A surface that mixes acidic side chains with aliphatic and aromatic ones poses a double problem: a binder must cover the nonpolar groups without stripping the polar ones of water and leaving them unpaired. The site considered here, formed by helices and loops of a CdiI immunity protein domain-containing protein from Comamonadaceae, was a surface of this kind. Nanobody mutants chosen by a script were each made from the running best and compared with it. All structures and binding effects described here were computed, and none was measured.

The target sequence was: MRFELIDHLTKVYFGQDADILFGETGAEIMASYRESSTPAELAALRAEIADYLGSHDDVEAAFARDFPRDYIPEDFGTSAKQFLDSVLAAVQ

The starting nanobody was: EVQLVESGGGLVQAGGSLRLSCVASGISIIGYRMAWYRQPPGNERDWVATIGSLNTRYADSVKGRFTVSRDNAKNTLYLQMNSLEPEDTATYYCWDPQRKIWGQGTLVTVSS

Here is the predicted structure of the unmutated complex.
């Protein structure tokens, strides 16, 4: 799967029970993601997001179709672009 | 083979204590978020506690009475349960949310 890391992030870390398992805010959830990630894994996620953003003319439609989220924390916004930018900022 | 195996459940009187263990095999739990859930008889599975590298969280109903910990050398997650109440009667499960692995469960019965 080309976007396996984005898929794992959205389905596990922003899935069911995300707020009690990983954190109440997007920032807290991404801190949990970093806890179990190496620098190489974080770099791979950044590269995958850049590839996703560069591969779609309508990122909002593509992301909503491909990676629906059960948990949408307020600090990461509601759009796909806002979400992906916030993830990028958290894994710099 | 990957599995999580809980033990330490049993019958205890109200006010008593138990320590549950969850031994992981085939995977390391070091550096991974782990959780305890419980399923009271005839009810849905409820969250109890989560342990990460930096923080630990508890459901309000167990805060101050239960403590989650781990022993990295033994690849084992613990739940220390003190001041047990009849409402704590349940099957207790450990859960690896990142890899989506449940343990088999261990039954705790708290008599009044």
């Amino acid at each position: 799967m080309r976007f396996e890391l984005i898929d794992h992030l959205t389905k596990v870390y922003f899935g069911q029970d995300a707020d009690i398992l990983f954190g109440e805010t997007g920032a807290e959830i991404m801190a949990s993601y970093r806890e179990s990630s190496t620098p190489a894994e974080l770099a791979a996620l950044r590269a995958e997001i850049a590839d996703y953003l560069g591969s779609h003319d309508d990122v909002e439609a593509a992301f909503a179709r491909d990676f629906p989220r059960d948990y949408i924390p307020e600090d990461f916004g509601t759009s796909a672009k806002q979400f992906l930018d916030s993830v990028l900022a958290a894994v710099q | 083979e990957v599995q999580l195996v809980e033990s330490g459940g049993g019958l205890v009187q109200a006010g008593g204590s138990l320590r549950l263990s969850c031994v992981a095999s085939g995977i390391s739990i070091i550096g991974y978020r782990m959780a305890w859930y419980r399923q009271p008889p005839g009810n849905e599975r409820d969250w109890v506690a989560t342990i990460g590298s930096l923080n630990t969280r508890y459901a309000d109903s167990v805060k101050g009475r239960f403590t989650v910990s781990r022993d990295n050398a033994k690849n084992t997650l613990y739940l220390q349960m003190n001041s047990l109440e009849p409402e704590d009667t349940a099957t207790y499960y450990c859960w690896d949310p990142q890899r989506k692995i449940w343990g088999q469960g261990t039954l705790v019965t708290v008599s009044s």

Residues were numbered sequentially along each chain, not by an antibody convention.

The first mutant, G31L, gave a side chain to Gly31 in the nanobody's CDR1. The glycine's contacts were unknown, because the starting design could not be placed reliably on the target. Leucine was predicted to impair binding. Its placement was also uncertain, so no structural reason could be offered.

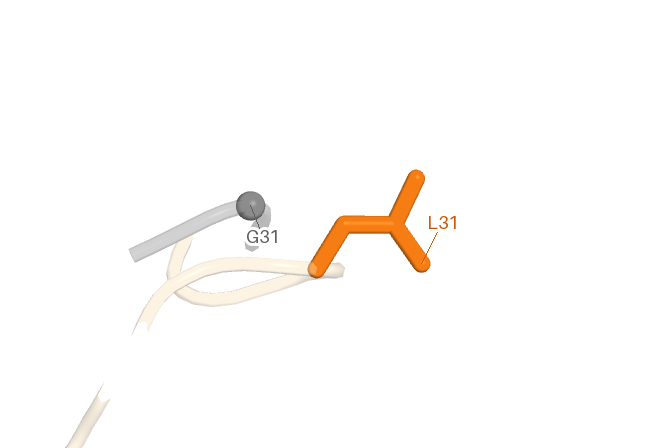
G31L is shown with no target residue near enough to draw; in the close-ups, old side chains are gray, new ones orange and target residues blue. The close-ups each come from a single predicted structure, whose polar contacts are dashed; the text follows the consensus of the predictions, so the two can differ.

In CDR2, R57F exchanged a charged arginine, likewise without known partners, for an aromatic ring. The predicted complex was destabilized, and no dependable binding mode emerged to explain why.

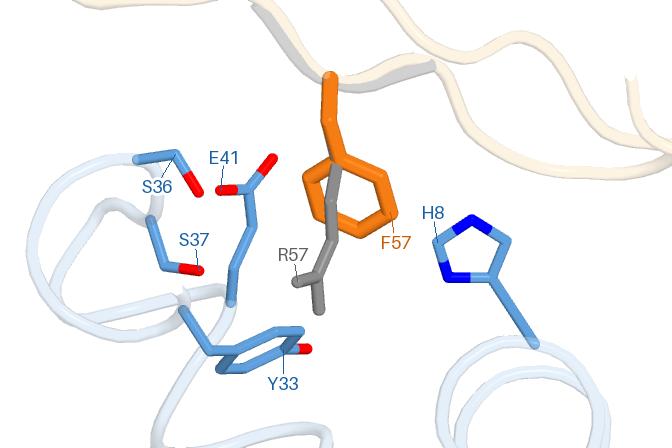
R57F is shown with target His8, Tyr33, Ser36, Ser37 and Glu41, the old binder laid onto the new pose.

L54R introduced a positive charge at CDR2 Leu54, whose contacts were also undefined. This mutation was predicted to impair binding. The nanobody's orientation remained unresolved, despite the acidic groups available on the target.

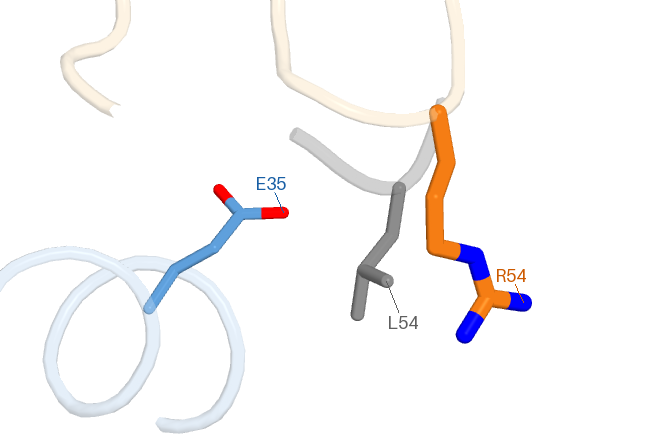
L54R is shown beside target Glu35.

Q98L replaced the amide of CDR3 Gln98, which had no assignable contacts, with a hydrocarbon branch. The prediction was a less stable complex. There was again no trustworthy structure to interpret, and the starting design remained the running best.

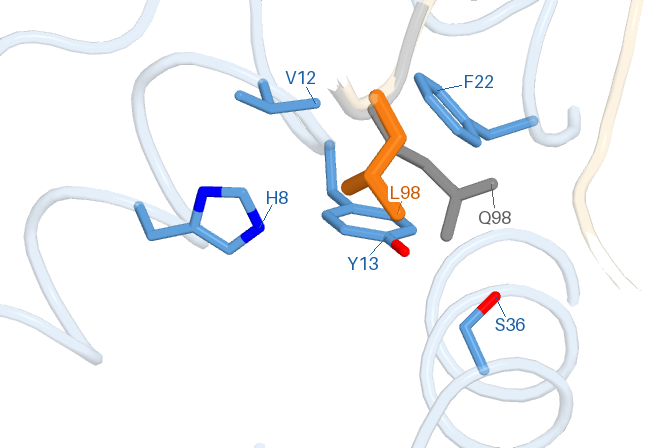
Q98L is shown among target His8, Val12, Tyr13, Phe22 and Ser36.

G31N returned to the nanobody's Gly31, still without known partners, and installed a small amide. It was predicted to improve binding greatly and became the running best. The nanobody now took a defined position, with Asn31 resting against target Glu35. A polar side chain may have suited this acidic neighbour, and replacing glycine may have steadied the loop, although the leucine result suggested that reduced flexibility alone was insufficient.

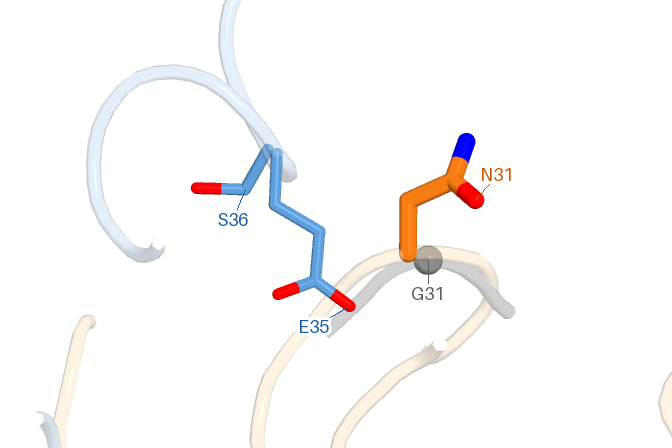
G31N is shown with target Glu35 and Ser36.

Q98N shortened the nanobody's Gln98, which in the new running best lay against target Tyr13 and Phe22 and hydrogen-bonded through its backbone to His8. A large loss of predicted stability followed. Asn98 touched Tyr13 and formed a hydrogen bond with it, but lost His8 and Phe22. The new bond apparently did not compensate, perhaps because the backbone link to His8 had helped to anchor CDR3.

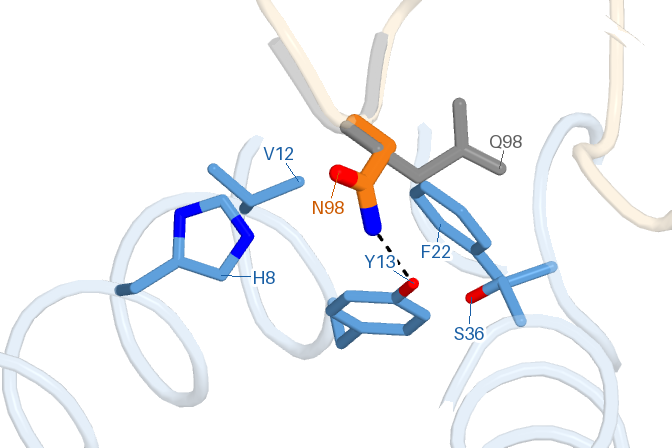
Q98N is shown among target His8, Val12, Tyr13, Phe22 and Ser36.

R33L altered CDR1 Arg33, which contacted target Leu21 and Phe22 and hydrogen-bonded to the Leu21 backbone. Binding was predicted to be severely impaired, and the mutant could no longer be placed reliably. A leucine side chain cannot hydrogen-bond, so it may have left that backbone group without a partner.

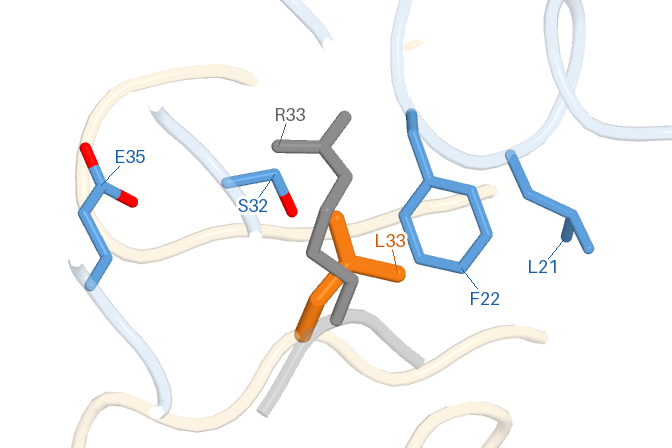
R33L is shown with target Leu21, Phe22, Ser32 and Glu35.

Next to it in CDR1, Y32Q removed an aromatic ring that rested on target Ser36. The change was predicted to destabilize the complex strongly. No well-defined arrangement survived, which suggested that a flexible amide could not supply the broad, rigid surface of tyrosine.

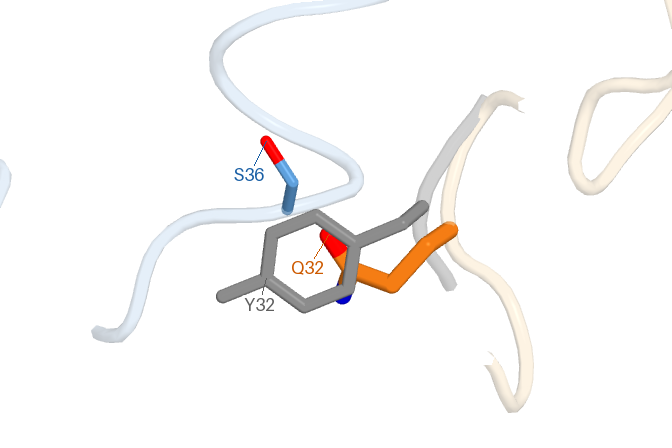
Y32Q is shown beside target Ser36.

K100Q neutralized CDR3 Lys100, which only grazed target Lys11 and Val12. Predicted binding improved, and the mutation was carried forward with G31N. Gln100 settled against Val12, plausibly because removing a positive charge near Lys11 eased repulsion and allowed a closer approach.

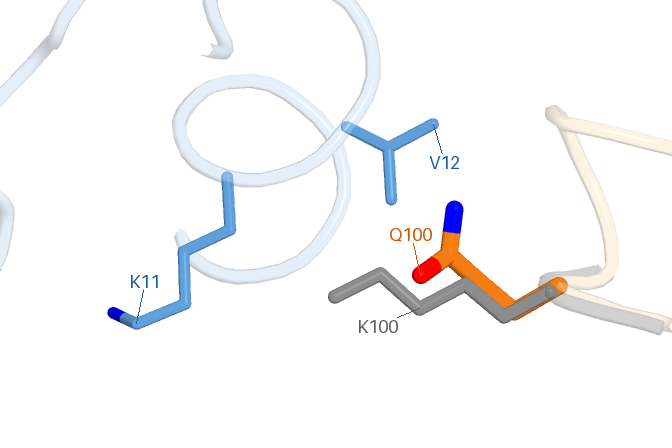
K100Q is shown with target Lys11 and Val12.

P97M put a long, flexible side chain in place of CDR3 Pro97, whose ring sat against target Leu21 and Phe22. This was predicted to impair binding greatly, and the mutant's position became uncertain. Since methionine is also nonpolar, proline probably contributed through its compact shape or its restraint of the loop backbone.

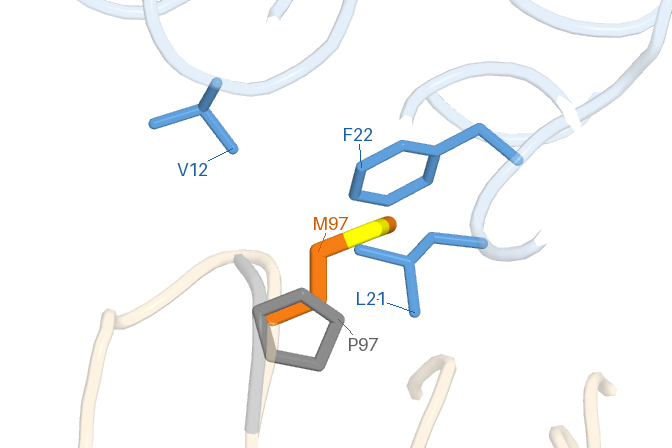
P97M is shown with target Val12, Leu21 and Phe22, the mutant laid onto the earlier design's pose.

A double mutant combined Y32H, at the tyrosine touching target Ser36, with P97W, at the proline touching target Leu21 and Phe22. The modelled complex was far less stable and had no reliable geometry. Tryptophan may have been too bulky, or histidine a poor substitute for tyrosine, but the two effects could not be separated.

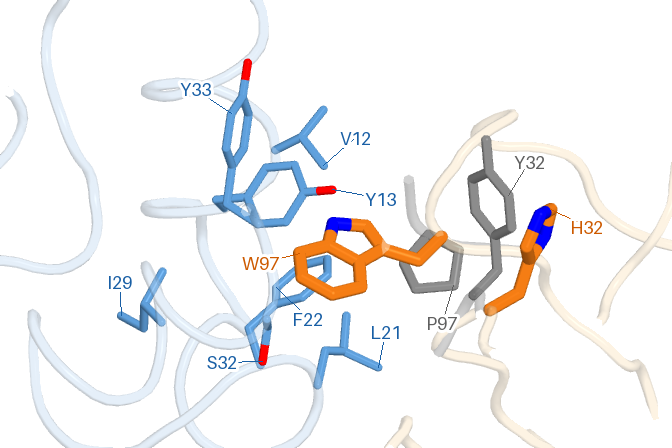
Y32H and P97W are shown with target residues including Val12, Tyr13, Leu21 and Phe22, the mutant laid onto the earlier design's pose.

T50S removed a methyl group from CDR2 Thr50, which hydrogen-bonded to the backbone of target Ile20 and leaned on Leu21. It was predicted to destabilize the complex. Ser50 kept the hydrogen bond but lost Leu21, and the nanobody's Ser53 lost both its backbone hydrogen bond and its packing with target Glu35. The methyl group thus seemed to supply nonpolar contact and help position CDR2.

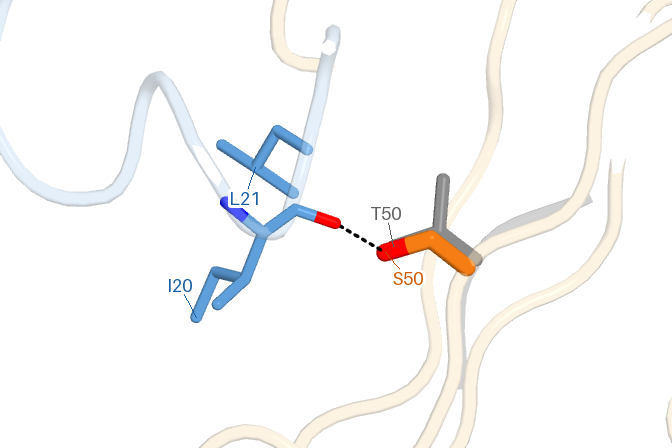
T50S is shown with target Ile20 and Leu21.

P97H substituted an imidazole side chain where the nanobody's proline met target Leu21 and Phe22. Predicted binding fell sharply, and no new contacts could be assigned with confidence. A larger, polar ring probably fitted this hydrophobic patch poorly, and the loop would also have lost proline's constraint.

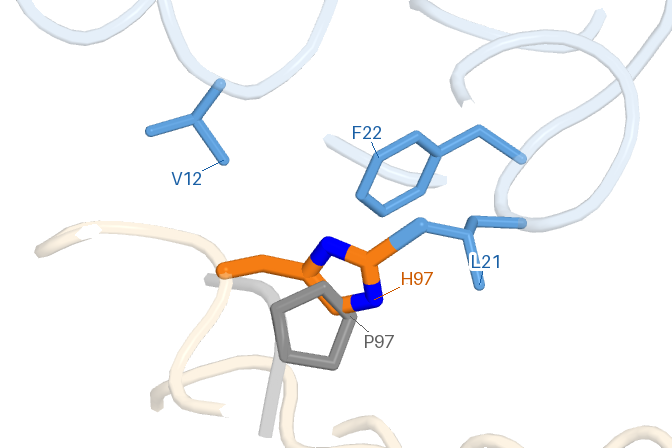
P97H is shown with target Val12, Leu21 and Phe22.

N31V placed a branched, nonpolar residue at CDR1 Asn31, which in the current running best only brushed target Glu35 and Ser36. The complex was predicted to be greatly destabilized. Val31 made the same faint contacts, while the nanobody's Arg33 gained a hydrogen bond to target Ser32 and lost its packing against Leu21. These shifts did not readily explain so large an effect, though both aliphatic residues tried at position 31 had now fared poorly.

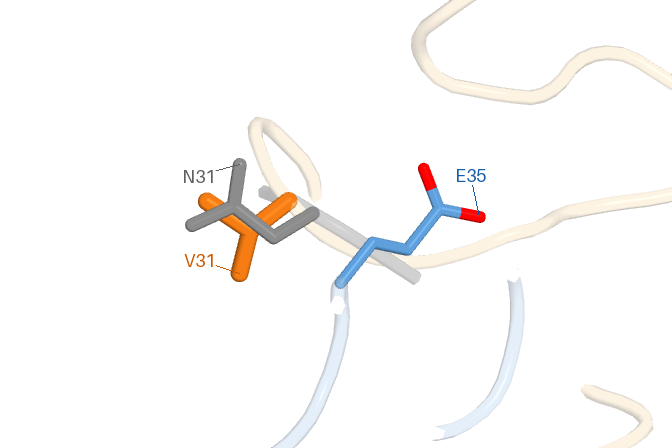
N31V is shown beside target Glu35.

G52F added a large aromatic side chain at CDR2 Gly52, which lay just within reach of target Glu35. The mutation was predicted to impair binding severely and left no credible binding mode. There may have been no room for a ring, or the loop may have required a conformation that favors glycine.

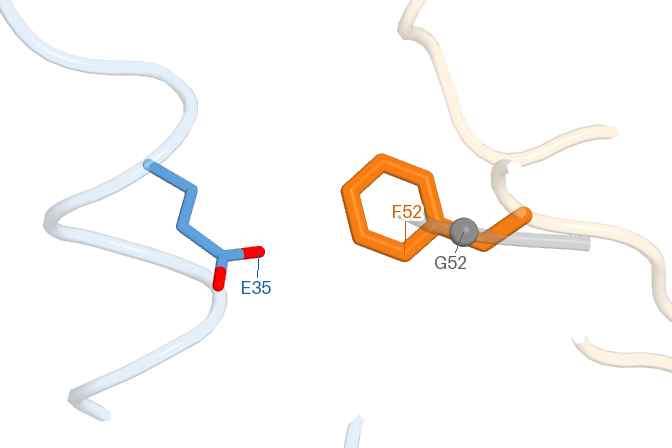
G52F is shown beside target Glu35.

R33S and Q98D were introduced together. The nanobody's Arg33 had contacted target Leu21 and Phe22 and bonded to the Leu21 backbone, while its Gln98 had contacted Tyr13 and Phe22 and bonded through its own backbone to His8. The pair was predicted to stabilize the complex, and both joined the running best. Ser33 retained the bond to Leu21 and the contact with Phe22; Asp98 retained the bond to His8 and the contact with Tyr13, to which it added a hydrogen bond. Elsewhere in the nanobody, Tyr32 gained a hydrogen bond to the backbone of target Ser36, and Ser53 lost its hydrogen bonds to Glu35. Keeping the links to Leu21 and His8 may have distinguished this mutant from R33L and Q98N, but neither mutation could be credited alone.

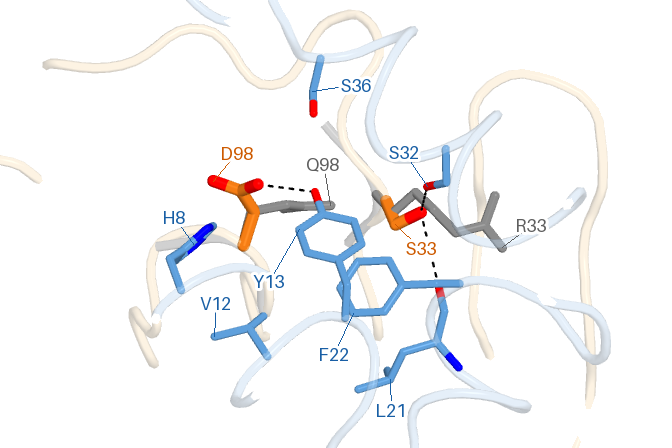
R33S and Q98D are shown among target residues including His8, Tyr13, Leu21 and Phe22.

N31K brought a positive charge to the nanobody's Asn31, which now rested on target Glu35 again. Predicted binding was essentially unchanged, so asparagine was retained. Lys31 also lay against Glu35, and the nanobody's Arg57 gained a hydrogen bond to the backbone of target Asp19 and a contact with Glu24. Position 31 appeared to accept either polar residue, with no clear benefit from a complementary charge.

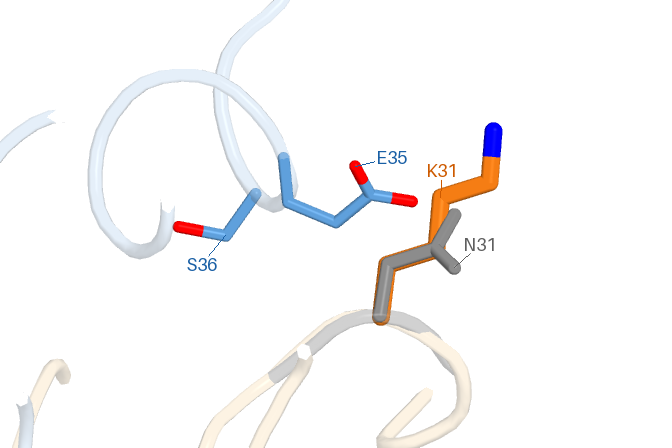
N31K is shown with target Glu35 and Ser36.

P97F offered a nonpolar aromatic ring where the nanobody's Pro97 touched target Leu21 and Phe22. The prediction was a much less stable complex, with no dependable placement. As with methionine, hydrophobicity did not seem to make up for the small size and rigidity of proline.

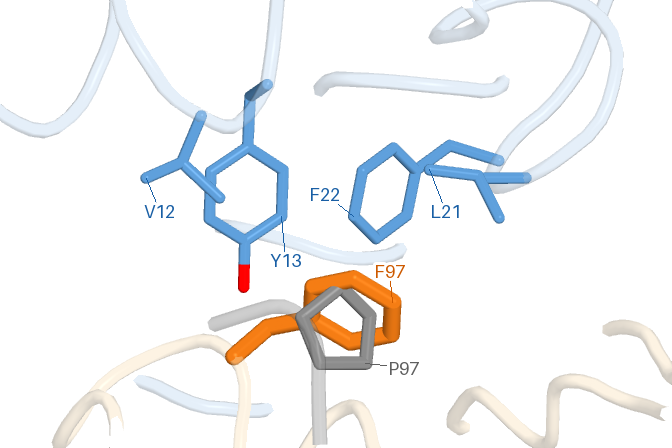
P97F is shown with target Val12, Tyr13, Leu21 and Phe22.

The best design overall carried G31N, R33S, Q98D and K100Q. It was predicted to bind far better than the starting nanobody, and its interface was modelled with confidence.

Its sequence was: EVQLVESGGGLVQAGGSLRLSCVASGISIINYSMAWYRQPPGNERDWVATIGSLNTRYADSVKGRFTVSRDNAKNTLYLQMNSLEPEDTATYYCWDPDRQIWGQGTLVTVSS

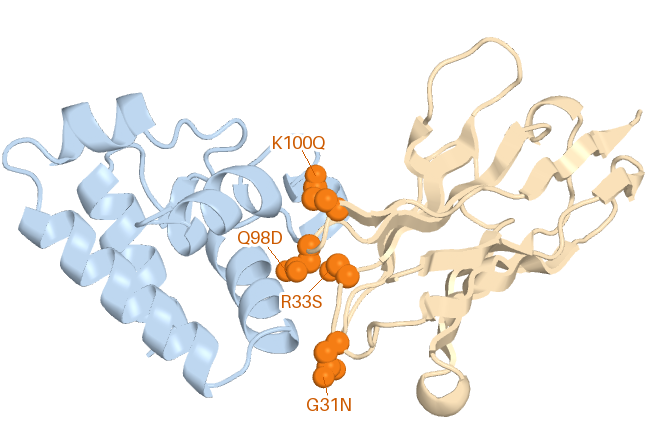
The whole final complex is shown with the target in pale blue, the binder in pale orange and the side chains that differ from the start as orange spheres.

Taken together, the predictions favored a binder that met the target's hydrophobic Ile20, Leu21 and Phe22 with compact residues while hydrogen-bonding to the backbone of that stretch. In the nanobody, this meant proline at 97, threonine with both its hydroxyl and methyl at 50, and a hydrogen-bonding side chain at 33, either arginine or, in combination with Asp98, serine. The nanobody's Trp47 and Arg57 covered target Ile20, its Tyr37 bonded to Asp17 and its Ser53 touched Glu35, although none of these was varied within the defined complex.

Around that core, the predictions favored a polar residue at nanobody position 31 beside target Glu35, tyrosine at 32 against Ser36, a residue at 98 that preserved the backbone bond to His8 while contacting Tyr13, and neutral glutamine over lysine at 100, near Lys11 and Val12. They disfavored aliphatic replacements at 31 and 33, a bulky ring at 52, asparagine at 98 and every tested substitute for Pro97. Although the site had a hydrophobic centre, none of the larger nonpolar side chains introduced was predicted to improve binding.